The target is a protein from Viridibacillus annotated as containing an N-terminal domain like that of the restriction system protein Mrr; the sequence used may be just one domain of it.

Target sequence: MSNVNVVTPEVGLPERKIITNRLFEFLYLKERQVPIQDVYTAMANVFQLTTAQQKLTLKSGASLFENEVRNAHTELKKKEYTTSTAKRGFWSISEKGKKVYLHSRLKKFN

The binder is a nanobody, numbered sequentially along its chain rather than by an antibody scheme.

Starting sequence: QVQLQESGGGLVQAGGSLRLSCAASGNTYGFYVMGWYRQAPGKEREFVAAIDRSRFIEYADSVKGRFTISRDNAKNTVYLQMNSLKPEDTAVYYCASLLNNYWGQGTQVTVSS

A model of the two together, with the target as the first chain:
Amino acid sequence: MSNVNVVTPEVGLPERKIITNRLFEFLYLKERQVPIQDVYTAMANVFQLTTAQQKLTLKSGASLFENEVRNAHTELKKKEYTTSTAKRGFWSISEKGKKVYLHSRLKKFN
Amino acid sequence: QVQLQESGGGLVQAGGSLRLSCAASGNTYGFYVMGWYRQAPGKEREFVAAIDRSRFIEYADSVKGRFTISRDNAKNTVYLQMNSLKPEDTAVYYCASLLNNYWGQGTQVTVSS
């Protein structure tokens, strides 16, 4: 399990790689499709984001953290680790994703 | 933290069968992905089989078709049914909690010619 990062407003948000790894694990443990808004909430809790960090925005006004989570999901989807057949507004681990996650834990387990 | 208690090892003739058990206690996270590894004398520990809570399963190629992993979620126990045993299956077999990175004590399996 990756370290939970407690960041200050001046340090910013966790790195994309860390967000992607935690998102992958979260979807693996859920085993079923998850509403995207619930994923944002869960990821903010995992990283213990402050209110200030959650209010960081892009120039468009969109949440910076949620944008990073979407980018992390895009990385997983490009590798086919999440499914394209999930209901609109939901994310779900794919069968390939389940296999890849399990294999990665098996390789690191020694 | 999870605690693992293995049983079922022993001596068996080639072609025989054994069933290993691993009772897990502790938090649910530690029981989510369970596996078996083995280590023969003079060799590195190697993967044998893994099963997650939803019963998604992986096997090492060397045991596929001969070994079956299963789980009883009510008893927090995982099993390894080993059929058609060969002398090269001789090893200490370890139960593993993969998300907690934790090993059992191991149980010896010896397959004689």

The target's site combines helical residues (Glu25, Tyr28, Leu29, Lys98, Lys99, Tyr101, Leu102, His103, Arg105 and Leu106) with loop residues (Glu31, Phe109 and Asn110). Every structure and binding effect here is computed, not measured. Each variant changes the binder in the best design so far and is compared with that design.

## Variant 1

Q: Do Tyr32 to Gly (CDR1) and Arg53 to Phe (CDR2) hurt or help binding?

A: They are predicted to hurt. Tyr32 packs and hydrogen-bonds against the target's Tyr28, Leu29 and Glu31, while Arg53 only grazes Glu31. The variant cannot be placed reliably on the target. Losing the tyrosine ring is a plausible cause, though the changes are not separated.

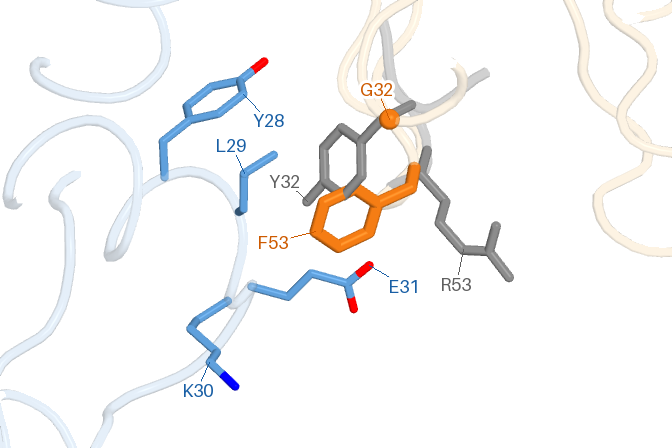
Tyr32 to Gly and Arg53 to Phe near the target's Tyr28, Leu29 and Glu31, with old side chains gray, new ones orange and target residues blue. Throughout, dashed lines are the polar contacts of just the one model drawn; the text goes by what most predictions agree on, which may be fewer bonds.

## Variant 2

Q: Are Tyr29 to Phe (CDR1) and Tyr102 to Arg (CDR3) worth making?

A: Not for binding; little change is expected. Without the hydroxyl, position 29 trades a hydrogen bond to the target's Glu25 for packing on its Leu29. Position 102 stays on the fringe of the target's Phe109.

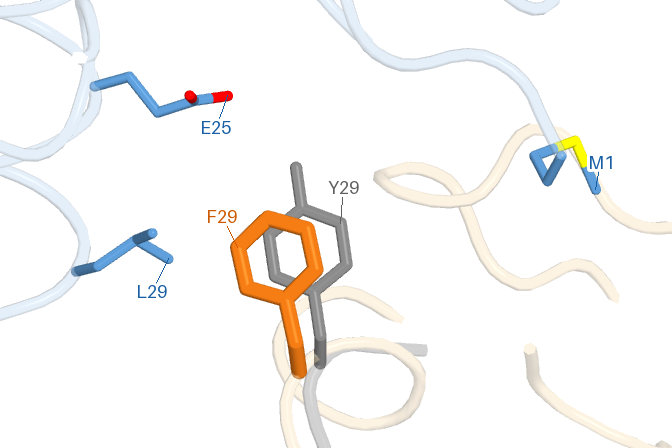
Tyr29 to Phe beside the target's Glu25 and Leu29.

## Variant 3

Q: Is Leu98 to Ile (CDR3) positive, negative or null for affinity?

A: Positive, by prediction, and the change is kept. Both residues pack against the target's Arg105, Leu106 and Phe109, and Ile actually loses a backbone hydrogen bond to Arg105. The binder's Asp52 no longer sits close to the like-charged target Glu31, but that also happens in variant 2 without benefit. Isoleucine's earlier branch may simply fit this largely hydrophobic patch better.

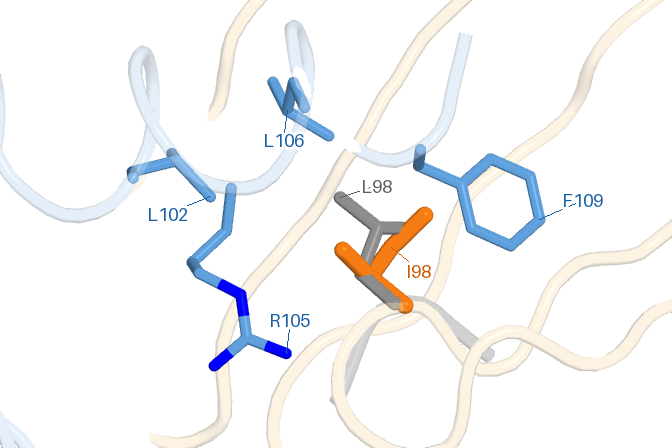
Leu98 to Ile among the target's Leu102, Arg105, Leu106 and Phe109.

## Variant 4

Q: Is binding diminished by Ala96 to Thr with Ser97 to His, both in CDR3?

A: Yes, greatly, in the prediction. Ala96 rests against the target's Phe109 and Ser97 just brushes it. With both enlarged, no dependable binding arrangement emerges, which suggests crowding at the base of the loop.

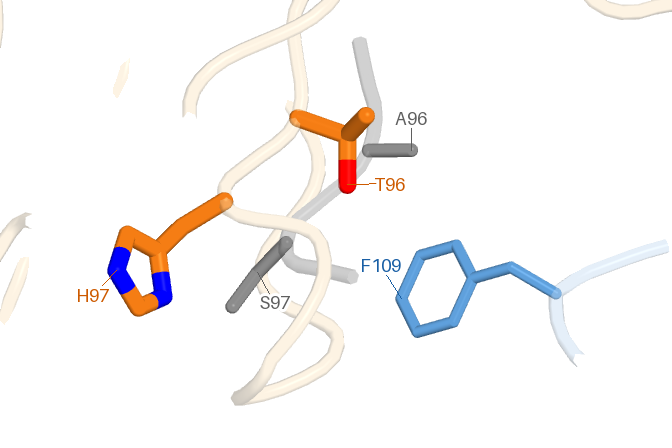
Ala96 to Thr and Ser97 to His beside the target's Phe109.

## Variant 5

Q: Do Val33 to Ile (CDR1) and Phe56 to Val (CDR2) hurt or help?

A: They are predicted to help, and both are carried forward. The longer Ile33 keeps the target's Tyr28 and Leu102 and also reaches Arg105. Val56 keeps the target's Lys99 and Leu102 and picks up Lys98. Closer packing may outweigh the hydrogen bonds lost by the binder's Tyr29 and Leu99, but neither change can be credited alone.

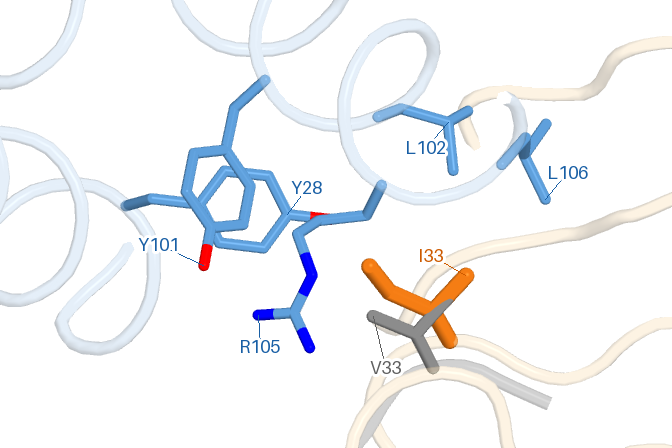
Val33 to Ile facing the target's Tyr28, Leu102 and Arg105.

## Variant 6

Q: What about Arg53 to Asn: is it worthwhile?

A: Not for affinity, which is expected to stay level. A salt bridge to the target's Glu31 becomes a hydrogen bond, and the binder's Tyr29, Tyr32 and Ser54 gain hydrogen bonds too. A neutral polar partner apparently serves Glu31 about as well.

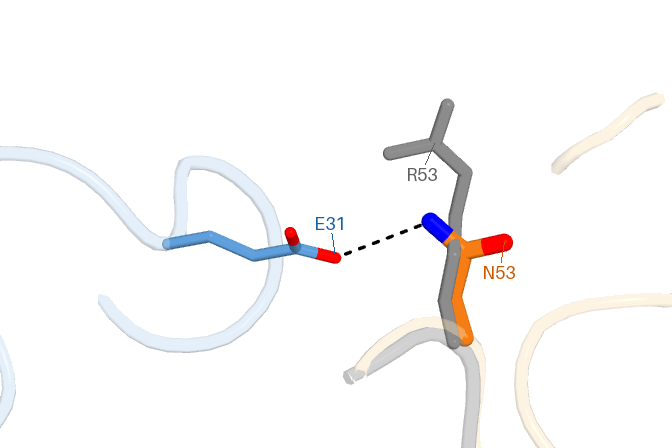
Arg53 to Asn beside the target's Glu31.

## Variant 7

Q: How does Tyr102 to Arg rate on its own: positive, negative or null?

A: Null, most likely, according to the prediction. Either side chain makes only glancing contact with the target's Phe109, so swapping a ring for a charge has little to act on.

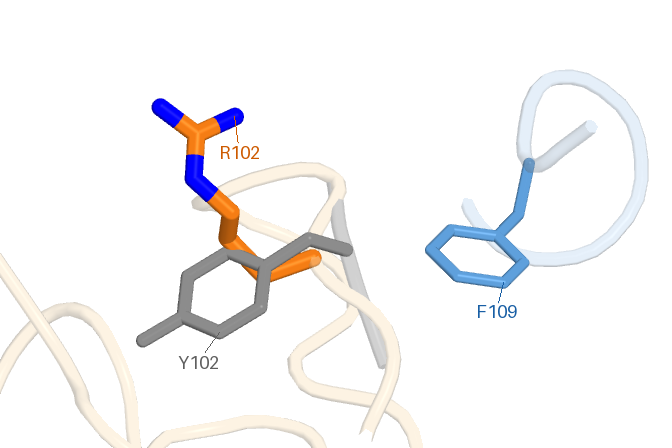
Tyr102 to Arg near the target's Phe109.

## Variant 8

Q: Is binding diminished by Asp52 to Arg with Arg53 to Phe, both in CDR2?

A: Yes, a steep fall is predicted. Asp52 hydrogen-bonds to and packs on the target's Tyr28, and Arg53 pairs with its Glu31. The variant has no trustworthy bound structure. A long, positive Arg may not fit where Asp sits, but Phe53 also appears in variant 1 and could share responsibility.

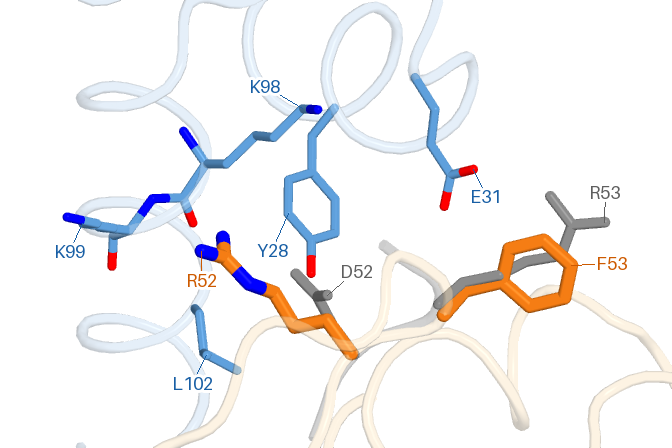
Asp52 to Arg and Arg53 to Phe, laid onto the earlier design's pose, near the target's Tyr28, Glu31 and Leu102.

## Variant 9

Q: Do Tyr29 to Asn and Ser97 to Pro help binding or hurt it?

A: They hurt badly, by prediction. Asn29 gives up the packing on the target's Leu29, while position 97 remains marginal to its Phe109. That seems too little to explain the drop; proline, with its constrained backbone and no amide hydrogen, may distort CDR3.

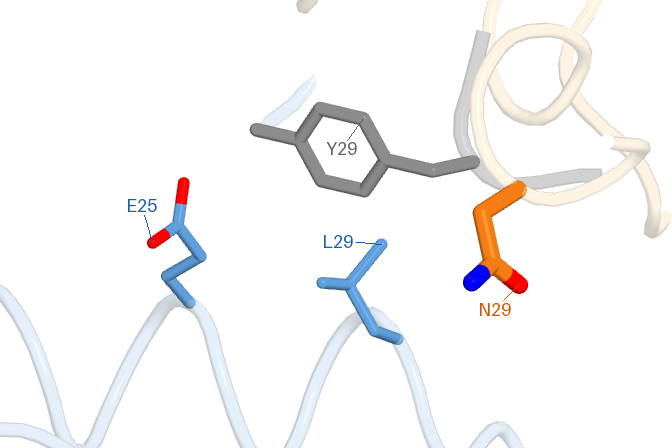
Tyr29 to Asn near the target's Glu25 and Leu29.

## Variant 10

Q: Is it worth combining Tyr32 to Gln with Ser54 to Thr (CDR2)?

A: Probably not; binding is predicted to fall. Gln32 still touches the target's Leu29 but loses the hydrogen bond to its backbone and the packing on Glu31. Thr54 gains contact with the target's Glu31, which seems not to replace the broad tyrosine ring.

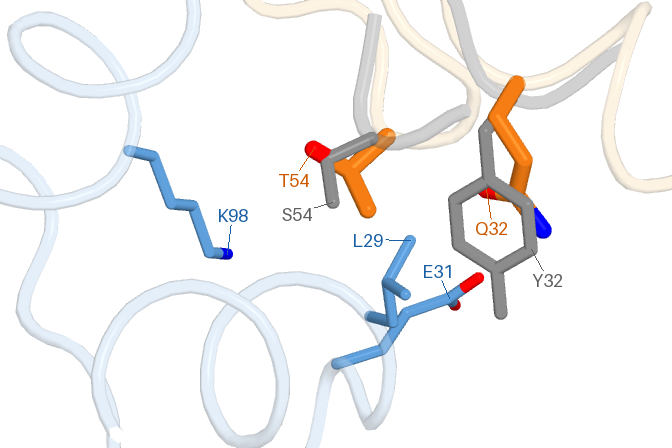
Tyr32 to Gln and Ser54 to Thr by the target's Leu29, Glu31 and Lys98.

## Variant 11

Q: Are Tyr29 to Gly and Arg53 to His positive, negative or null together?

A: Null, in the model. Gly29 drops out of contact and the binder's Tyr32 loses a hydrogen bond. His53 gives up the salt bridge but packs on the target's Tyr28, Leu29 and Glu31 and hydrogen-bonds to the Tyr28 backbone. The gains and losses may cancel.

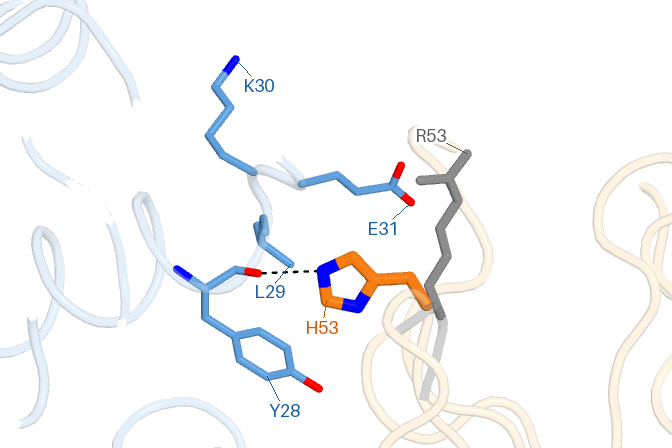
Arg53 to His against the target's Tyr28, Leu29 and Glu31.

## Variant 12

Q: Does Ile98 to Met diminish binding?

A: Yes, by a large predicted margin. Met retains the target's Leu106 and Phe109 but loses Arg105. Hydrophobicity alone seems insufficient here, and a flexible, unbranched chain may fill the space less well.

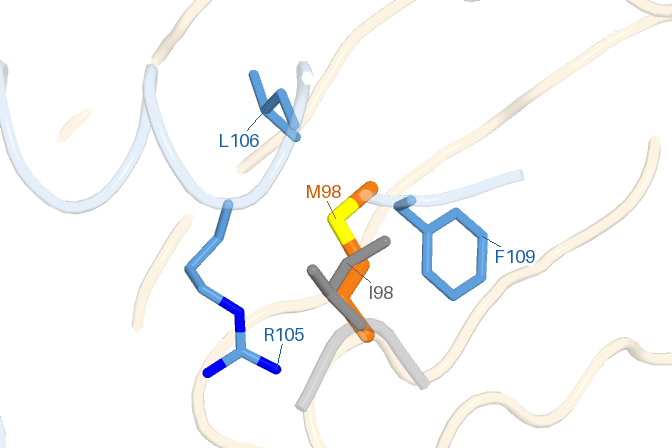
Ile98 to Met by the target's Arg105, Leu106 and Phe109.

## Variant 13

Q: Do Tyr32 to Arg and Leu99 to Ile (CDR3) hurt or help?

A: They are predicted to hurt severely. Arg32 keeps the contacts with the target's Leu29 and replaces packing on Glu31 with a salt bridge. Ile99 only skims the target's Arg105, where Leu packs against it. The charge pair apparently cannot make up for the lost packing.

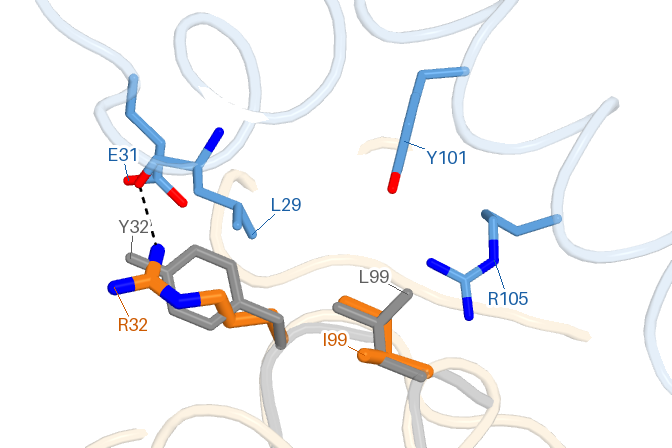
Tyr32 to Arg and Leu99 to Ile near the target's Leu29, Glu31 and Arg105.

## Variant 14

Q: Would Ile33 to Leu with Leu99 to Asp be worthwhile?

A: Probably not; a large loss of binding is predicted. Leu33 no longer reaches the target's Tyr28. Asp99 forms a salt bridge with the target's Arg105 instead of packing on it, and the binder's Ile98 loses Arg105 too, while Tyr29 and Tyr32 also shed contacts. The nonpolar stem of that arginine may matter more than its charge.

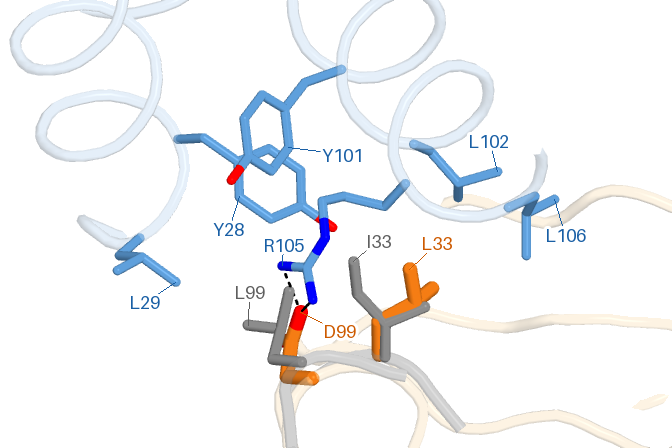
Ile33 to Leu and Leu99 to Asp near the target's Tyr28, Leu102 and Arg105.

## Variant 15

Q: Is Tyr32 to Pro positive, negative or null for affinity?

A: Negative, the prediction says. Pro touches the target's Leu29 but cannot hydrogen-bond to its backbone and no longer reaches Glu31. The binder's Tyr29 also loses its packing, hinting at a shift in CDR1.

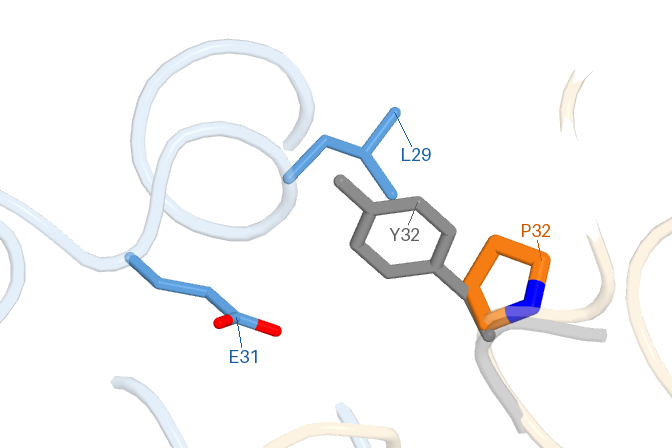
Tyr32 to Pro beside the target's Leu29 and Glu31.

## Variant 16

Q: Is binding reduced by Ala50 to Val (CDR2) with Leu99 to Phe?

A: Yes, it is modelled as weaker. Val50 adds the target's Leu102 to its contact with Leu106. Phe99 adds the target's Leu29 and a backbone hydrogen bond to Arg105, while the binder's Glu58 loses Leu106. These mostly added contacts do not explain the decline, though extra bulk might strain the fit.

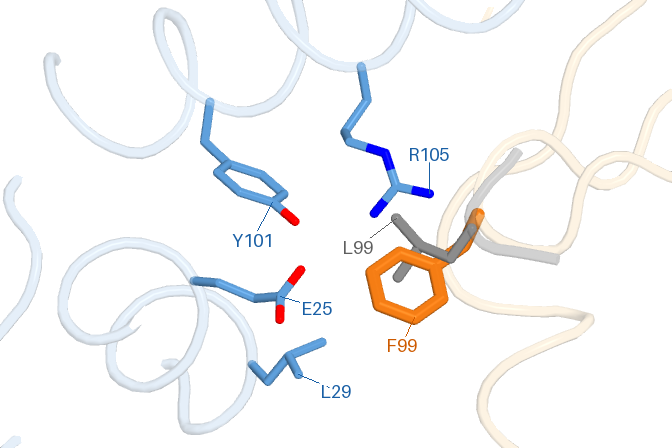
Leu99 to Phe near the target's Leu29, Tyr101 and Arg105.

## Variant 17

Q: Do Phe31 to Leu (CDR1) and Ser54 to Thr hurt or help?

A: They are predicted to help, and both are kept. Thr54, with its extra methyl group, packs on the target's Glu31, which Ser only brushes. Position 31 has no consistent target contact either way, so any effect is probably indirect. The binder's Tyr32 and Arg53 each lose a contact, and the source of the gain remains uncertain.

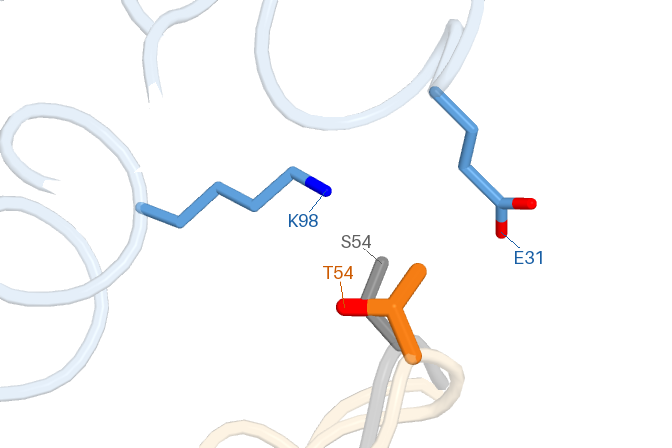
Ser54 to Thr by the target's Glu31 and Lys98.

## Variant 18

Q: Is Ile98 to Pro worth making?

A: Probably not; weaker binding is expected. Like Met, Pro keeps the target's Leu106 and Phe109 but misses Arg105, and the binder's Tyr29 slips off the target's Leu29. Reaching Arg105 from position 98 again appears important.

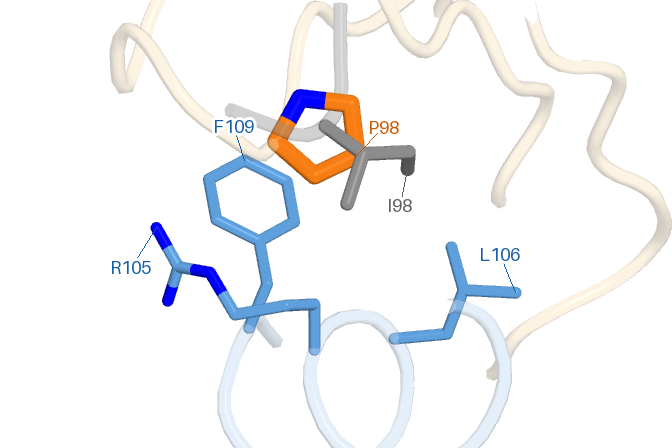
Ile98 to Pro by the target's Arg105, Leu106 and Phe109.

## Variant 19

Q: How does Tyr32 to Leu rate: positive, negative or null?

A: Negative, as computed. In this design Tyr32 packs on the target's Tyr28, Leu29 and Glu31 and hydrogen-bonds to Glu31 and the Tyr28 backbone. Leu, shorter and without a hydroxyl, scarcely reaches them. New contacts from the binder's Ile57 and Glu58 to the target's Lys99 do not appear to compensate.

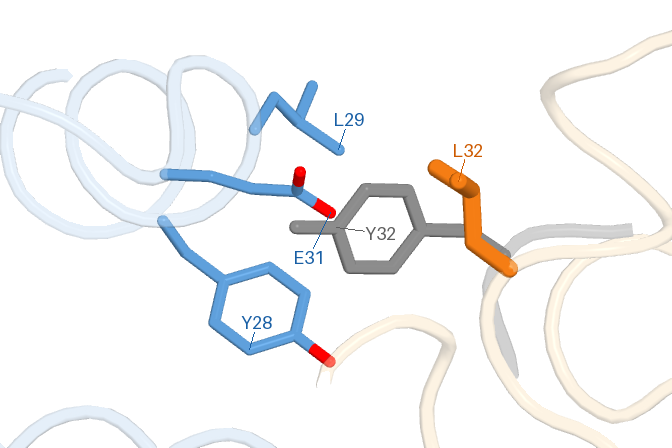
Tyr32 to Leu near the target's Tyr28, Leu29 and Glu31.

## The best design and what the target favors

Variant 17 is the best overall, carrying Phe31 to Leu, Val33 to Ile, Ser54 to Thr, Phe56 to Val and Leu98 to Ile. It is predicted to bind far better than the starting design, with a confidently modelled interface.

Final sequence: QVQLQESGGGLVQAGGSLRLSCAASGNTYGLYIMGWYRQAPGKEREFVAAIDRTRVIEYADSVKGRFTISRDNAKNTVYLQMNSLKPEDTAVYYCASILNNYWGQGTQVTVSS

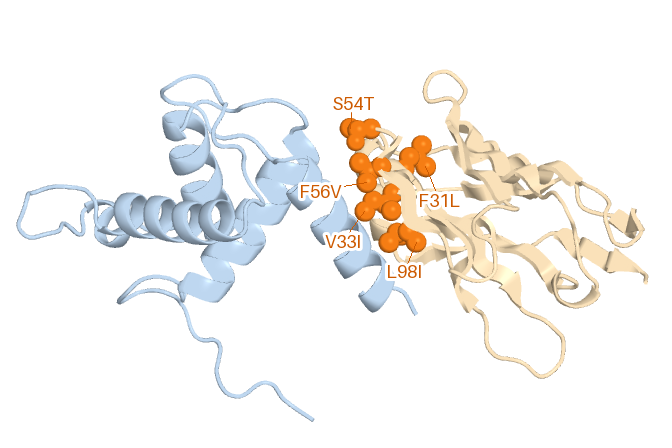
The final complex, with the target pale blue, the binder pale orange and side chains that differ from the start as orange spheres.

The predictions favor closely fitted, mostly nonpolar packing on the target's helical surface. Binder position 98 does best with Ile, spanning the target's Arg105, Leu106 and Phe109. Ile33 and Val56, favored as a pair, lie on either side of the contact with the target's Leu102, and Leu99 covers Arg105. The binder's Tyr37, Ala96, Asn101 and Trp103 surround the target's Phe109, while Phe47, Ala50 and Glu58 meet its Leu106.

At the target's Tyr28, Leu29 and Glu31, the predictions favor Tyr at binder position 32, which both packs and hydrogen-bonds; every variant replacing it fares worse. Asp52 bonds to the target's Tyr28, and Thr54, favored together with Leu31, packs on Glu31. Binder positions 29 and 102 look more tolerant, as does 53 with a polar residue.

The predictions argue against Met or Pro at binder position 98. Less certainly, because these changes come in pairs, they also argue against extra bulk at 50, 52, 96, 97 or 99, Pro at 97, Phe at 53, and giving up packing for a salt bridge.